# Designing a minibinder against a Diaporthe DUF7053 domain-containing protein

The target is a DUF7053 domain-containing protein from Diaporthe.

Target sequence: MPSEATITTTLATGVKEEAVIASLHNHEVYIKVTCPHLIDYKKISGEPAVGQSCVYEVTDKRPIGQTTFRLTLVNQPKGIDATVDGKSPTGSIHIESKWSVTSGRIEESIAIDSNAIMKRMIKGSVEKSHPEHHQSFVQAAQA

Starting binder sequence: VIEDLDPAERLLLESFEFVAYLGGDEELYEAFLSFFEEAKRKKGSLSARLRNEEDMLRFFEEFLRRYQ

Modelled complex:
């Protein structure tokens, strides 16, 4: 599935790549950073280990009620792979994100599988909002 | 603003919220809500335009044309 969006953040001098990777590997941090209106999450299956699937059910607050989706996280040596699976009244959404922290940069490559209209909306939204998520992982790495 | 929502109007907003909040784009959601409220103000109810999934997607497409 080809990437629809790539978001890149250059790490400031003094920020350690290993610390950023560690913050990405902390699944509580990952969920809280990427879901700022988080109500709750629970682990459905798996244990976090490099290359191992860990599946969560995540519930996020919205102006009218709440949204629940599945999040699969697989820690990688230099990043993390994330998969979001959700259903809406206008169709199912499947998003694959590949994070890499190398060469002084965070790179997030995002592939979206949905109908074309929802894909356009999601693509625009992630390109606009995800740079802030990158900064939050940096801040978590420096705490 | 969320008062007096027909069932179809609620489903439309729920679907758009899911998409907008999955991407974390609150500005997109606010823009859509303004578009929705103006359309509803002109018609009173959008239920006749929102009979099925395809109608809802056409409504999103109309929004996107204007939001761009």

All structures and binding outcomes here are computed predictions, untested by experiment.

## Candidate 1

Q: Changing the binder from E to Y at position 17 and G to D at position 23 leaves predicted binding about equal. True or false?

A: False; predicted binding is worse, so the starting design stays. Binder Y17 loses glutamate's contact with target R62 and its hydrogen bond to the I64 backbone. Binder D23 gains a hydrogen bond to target H130, but neighboring L22 loses target I93 and I95. Either substitution could be responsible.

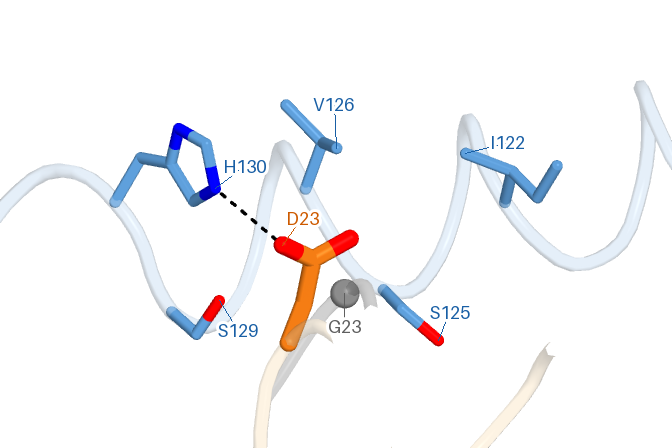
G to D at position 23 near target S125, S129 and H130, with the old residue gray, the new orange and the target's blue. Dashes in these pictures mark polar contacts in a single prediction; the text goes by what most predictions agree on, which may be fewer bonds.

## Candidate 2

Q: With E to Q at position 17, does the binder hold on any differently?

A: Yes, it is predicted to hold far better and becomes the best design so far. In helix 1, Q17 still touches target R62 and hydrogen-bonds to the I64 backbone, though it leaves P63. A neutral side chain of similar length may suit this loop, but the contacts do not explain so large a gain.

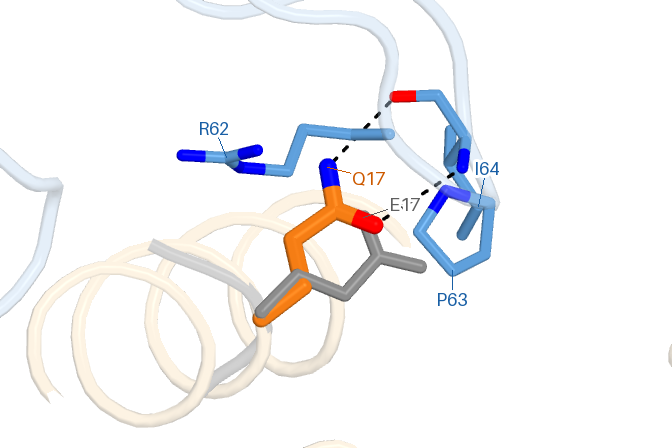
E to Q at position 17, beside target R62, P63 and I64.

## Candidate 3

Q: Should L to F at position 28 go into affinity maturation?

A: No; it sharply undermines predicted binding. This helix 2 leucine only grazes target M121 and S125. Phenylalanine rests against M121, while binder D25 loses its hydrogen bond to target S125, perhaps because the ring displaces its neighbors.

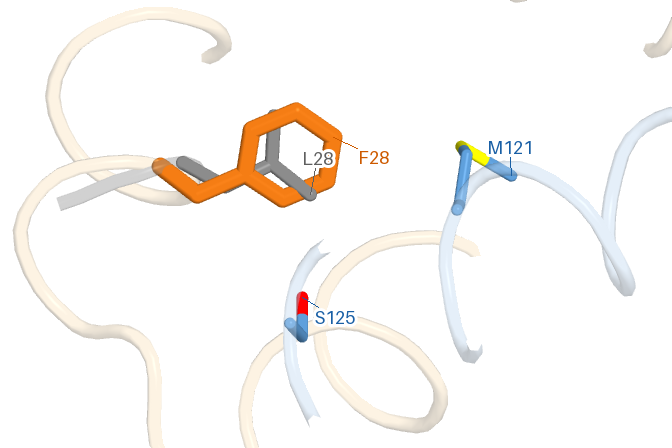
L to F at position 28, with target M121 and S125.

## Candidate 4

Q: Which way does binding move with L to A at position 11 and S to D at position 15?

A: Steeply downward, in the prediction. Both helix 1 positions still touch target P89, and D15 keeps the hydrogen bonds to target S88 and T90. Burying a charge against this loop may be costly, although neither substitution is tested alone.

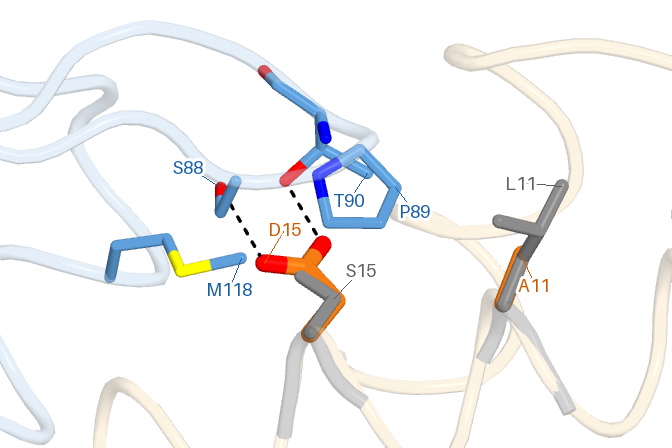
L to A at position 11 and S to D at position 15, near target S88, P89 and T90.

## Candidate 5

Q: A binder with M to R at position 56 roughly matches the best design so far. True or false?

A: False; it is predicted to bind far worse. Either residue touches target T90 from helix 3, but with arginine, binder S15 loses its hydrogen bonds to target S88 and T90. The long, charged side chain may unsettle that pairing.

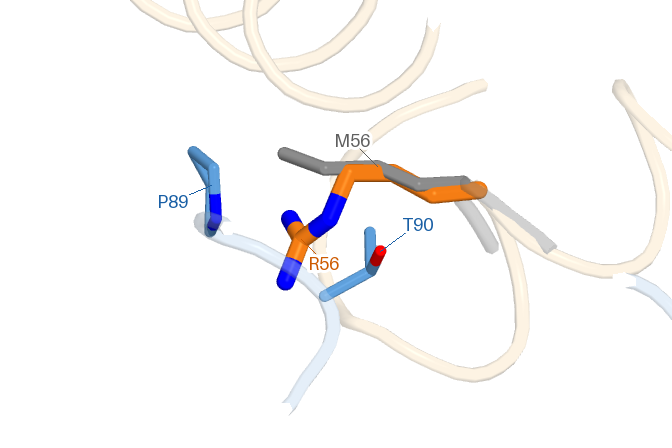
M to R at position 56, beside target P89 and T90.

## Candidate 6

Q: Does Y to S at position 21 alter the binder's grip?

A: Yes, the modelled grip weakens. Tyrosine in helix 1 lies against target H37, R62 and P63, whereas serine hydrogen-bonds to target D60 and touches T67. Binder L22 gains hydrophobic contacts, but these apparently do not repay the loss of the ring in this design.

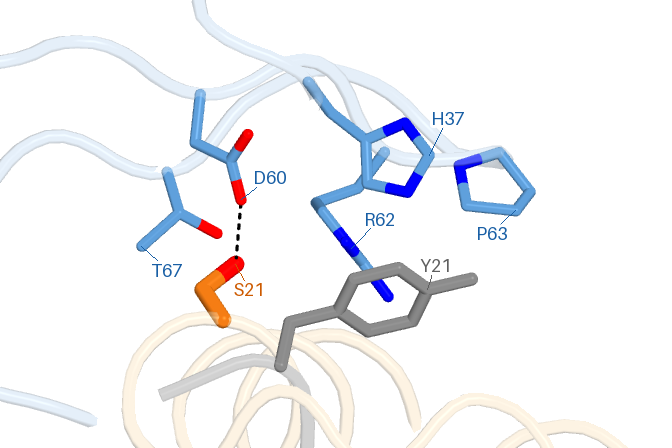
Y to S at position 21, among target H37, D60, R62, P63 and T67.

## Candidate 7

Q: Are E to L at position 14 and Q to E at position 17 worth carrying forward?

A: No; together they reduce predicted binding. In helix 1, L14 sits against target I64, which glutamate only brushed, and E17 regains target P63. Since it reverses candidate 2, the restored charge at 17 is the likelier cause.

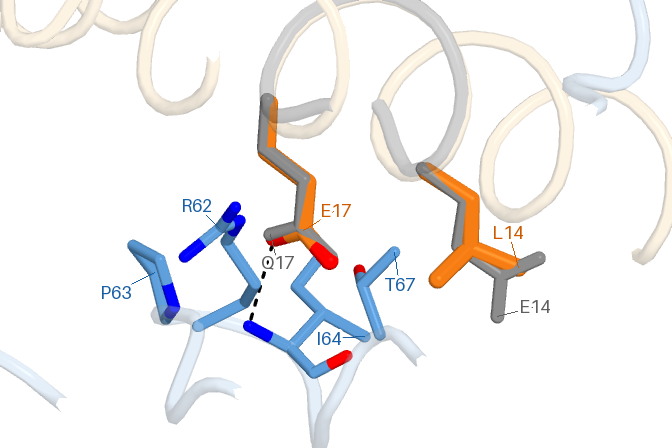
E to L at position 14 and Q to E at position 17, near target R62, P63 and I64.

## Candidate 8

Q: Where does binding go with V to L at position 19 and L to N at position 57?

A: Predicted binding falls a long way. L19 in helix 1 additionally reaches target I93. N57 in helix 3 hydrogen-bonds to target N115 and the T90 backbone but gives up I117. Binder S15 again loses its hydrogen bonds to target S88 and T90, a plausible cost that cannot be assigned to one substitution.

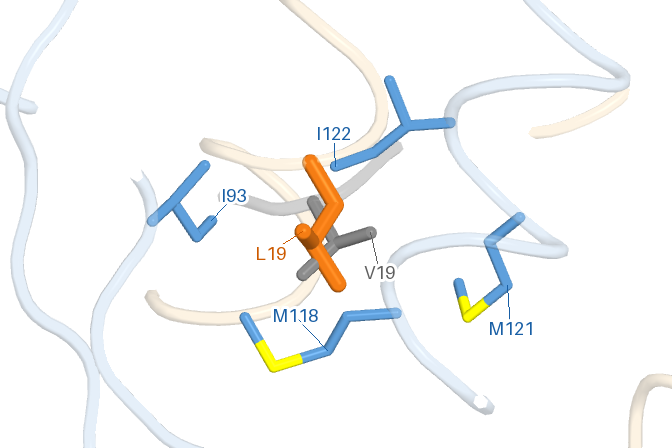
V to L at position 19, with target I93, M118, M121 and I122.

## Candidate 9

Q: E to K at position 26 with L to I at position 57 makes little difference. True or false?

A: False; computed binding is far worse. In helix 2, E26 hydrogen-bonds to target H37, whereas lysine finds no lasting partner. Binder I57 keeps target T90 and I117 but loses N115. The charge reversal, the altered branching or both may matter.

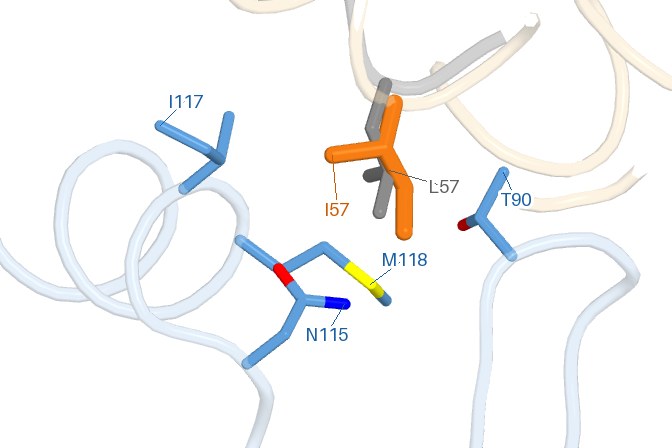
L to I at position 57, near target T90, N115 and I117.

## Candidate 10

Q: With L to V at position 5 and L to H at position 13, does the binder's hold change?

A: Yes, its predicted hold is much weaker. Binder loop residue 5 loses its faint contact with target I64, while H13 in helix 1 still meets that residue. A less hydrophobic cover for I64 may contribute, though the contacts change little.

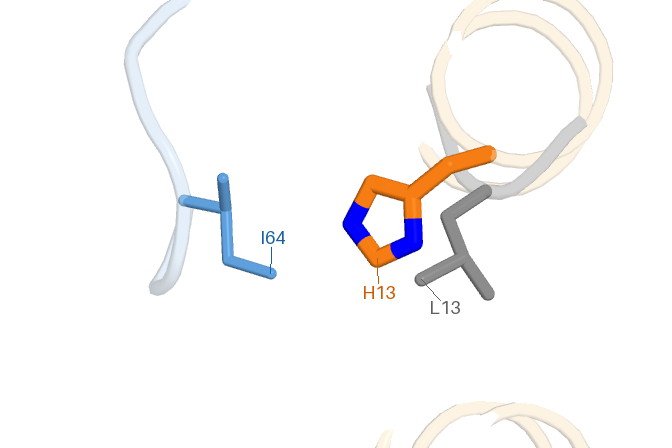
L to H at position 13, beside target I64.

## Candidate 11

Q: Do L to A at position 11 and Y to F at position 29 belong in affinity maturation?

A: Yes; they boost predicted binding, and both join the best design so far. Binder A11 still touches target P89, and F29 in helix 2 still meets target P63 without tyrosine's hydroxyl. These unchanged contacts do not explain the gain or divide the credit. Alanine's acceptability here does cast suspicion on D15 in candidate 4.

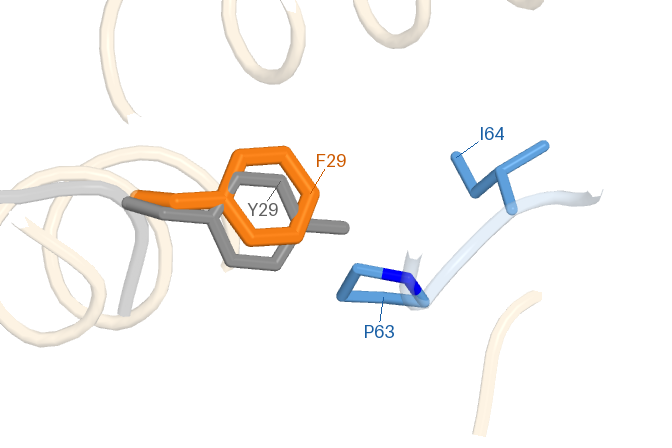
Y to F at position 29, with target P63 and I64.

## Candidate 12

Q: In this updated design, which direction does binding take with Y to S at position 21?

A: Sharply downward, as modelled. Binder S21 touches only target R62, losing H37 and P63 and this time forming no hydrogen bond to D60. Little seems to compensate for the missing ring.

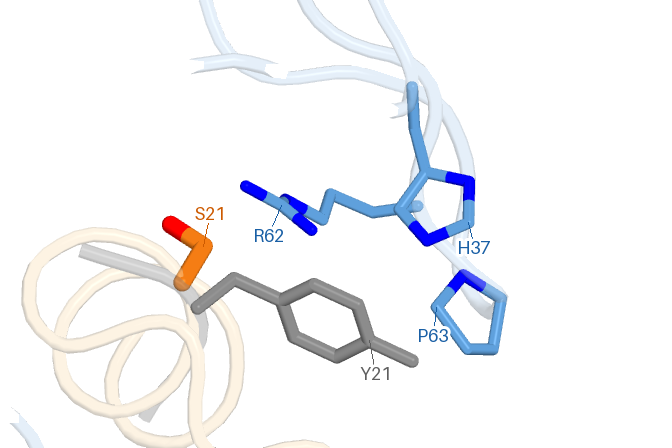
Y to S at position 21, near target H37, R62 and P63.

## Candidate 13

Q: Combining F to L at position 18 with Y to S at position 21 leaves binding about the same. True or false?

A: False; predicted binding is better, making this the best design so far. In helix 1, L18 keeps the ring's contacts with target T67, G86, K87, S88 and I93. Binder S21 now hydrogen-bonds to target D60 and R62, and binder L22 gains target F69 and V84. Only L18 distinguishes this from candidate 12, so its smaller size may let the helix settle where serine is useful.

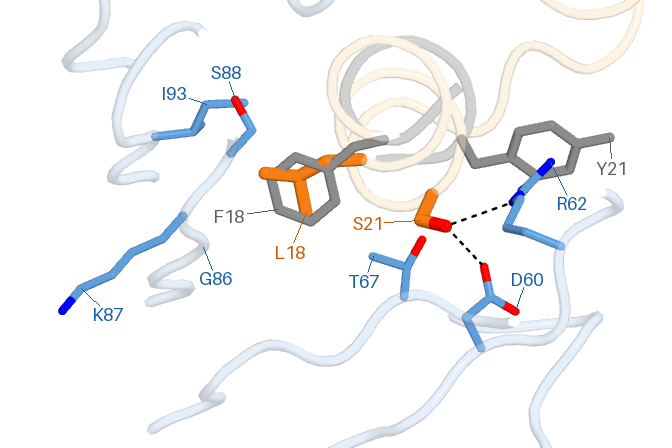
F to L at position 18 and Y to S at position 21, among target D60, R62, T67, S88 and I93.

## Candidate 14

Q: Do G to T at position 23 and E to R at position 30 change how well the binder holds?

A: Yes, it is expected to hold far less well. At the end of helix 1, T23 presses against target I122, S125 and V126, while binder D25 loses its salt bridge to target K128. Position 30 in helix 2 has no stable contact before or after. Crowding at 23 is plausible but unproven.

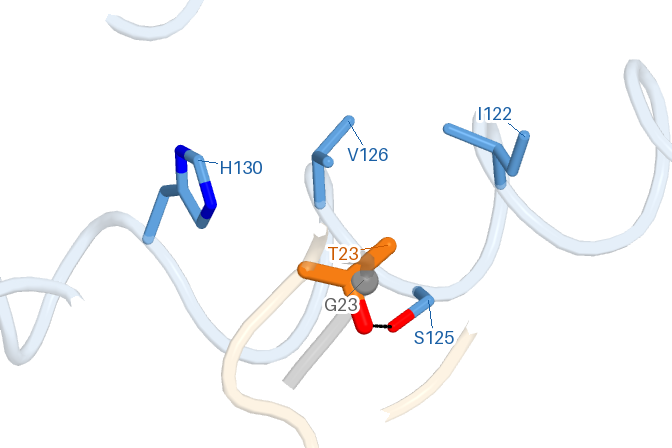
G to T at position 23, with target I122, S125, V126 and H130.

## Candidate 15

Q: Should G to T at position 23 be adopted together with M to R at position 56?

A: No; predicted binding drops greatly. Binder T23 meets the same target helix, R56 scarcely reaches target T90, and binder V19 loses target M118 and M121. Arginine was unfavorable alone in candidate 5, so threonine's share is uncertain.

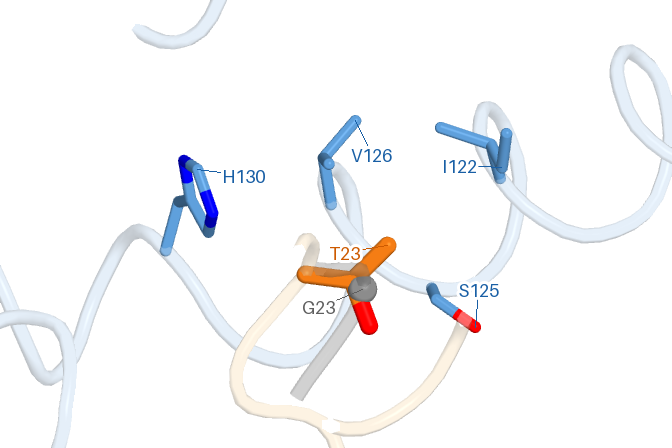
G to T at position 23, facing target I122, S125, V126 and H130.

## Candidate 16

Q: How does binding shift with Q to N at position 17 and D to T at position 25?

A: Far downward, by prediction. The shorter binder N17 keeps the hydrogen bond to the target I64 backbone but no longer nestles against that residue. Binder loop residue T25 touches target S129 instead of S125 and K128, forfeiting the salt bridge. Either loss could matter.

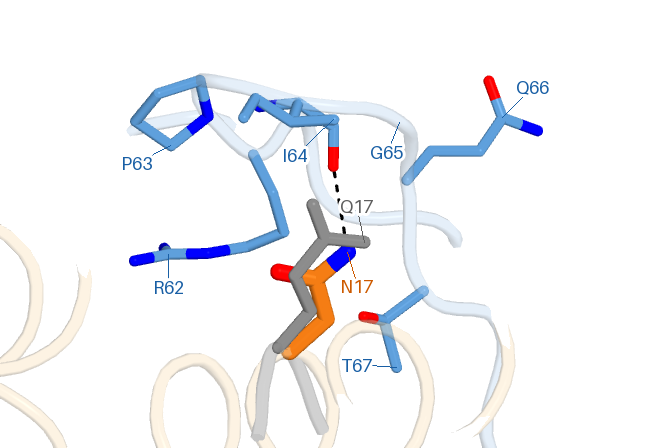
Q to N at position 17, near target R62, I64 and T67.

## What this target wants

Candidate 13 is the best overall, with a confidently modelled interface and far better predicted binding than the start. It carries the new residues A11, Q17, L18, S21 and F29.

Final binder sequence: VIEDLDPAERALLESFQLVASLGGDEELFEAFLSFFEEAKRKKGSLSARLRNEEDMLRFFEEFLRRYQ

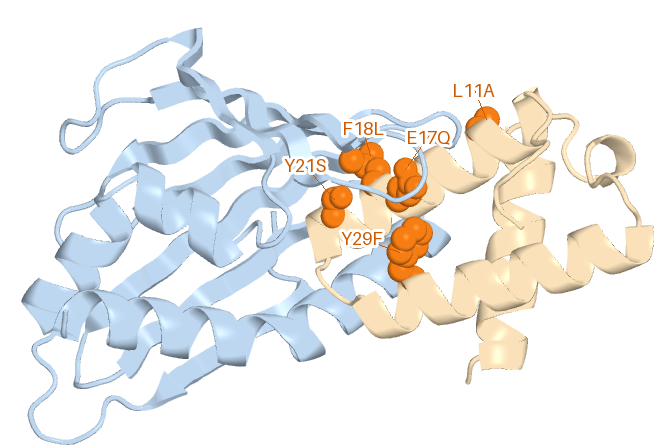
The final complex, with the target pale blue, the binder pale orange and side chains that differ from the start as orange spheres.

The predictions favor an interface centered on binder helix 1. Its polar positions suit a small hydrogen-bonding serine at 15 for target S88 and T90, and neutral glutamine at 17 for target R62 and I64. Hydrophobic L18 and L22 cover the target's strands, while F16 and V19 meet target M121. Serine at 21 is favored only alongside leucine at 18; with phenylalanine there, tyrosine does better.

Around that core, the favored design keeps glycine at 23 and acidic residues at 25 to 27, facing target K128, H37 and R62. Hydrophobic side chains at 5, 13 and 29 cover target P63 and I64, and those at 56, 57 and 60 surround target T90.

The predictions argue against phenylalanine at 28 and arginine at 56. Less certainly, because the evidence comes from paired substitutions, they also discourage a charge at 15, a side chain at 23 and loss of the acids at 25 or 26.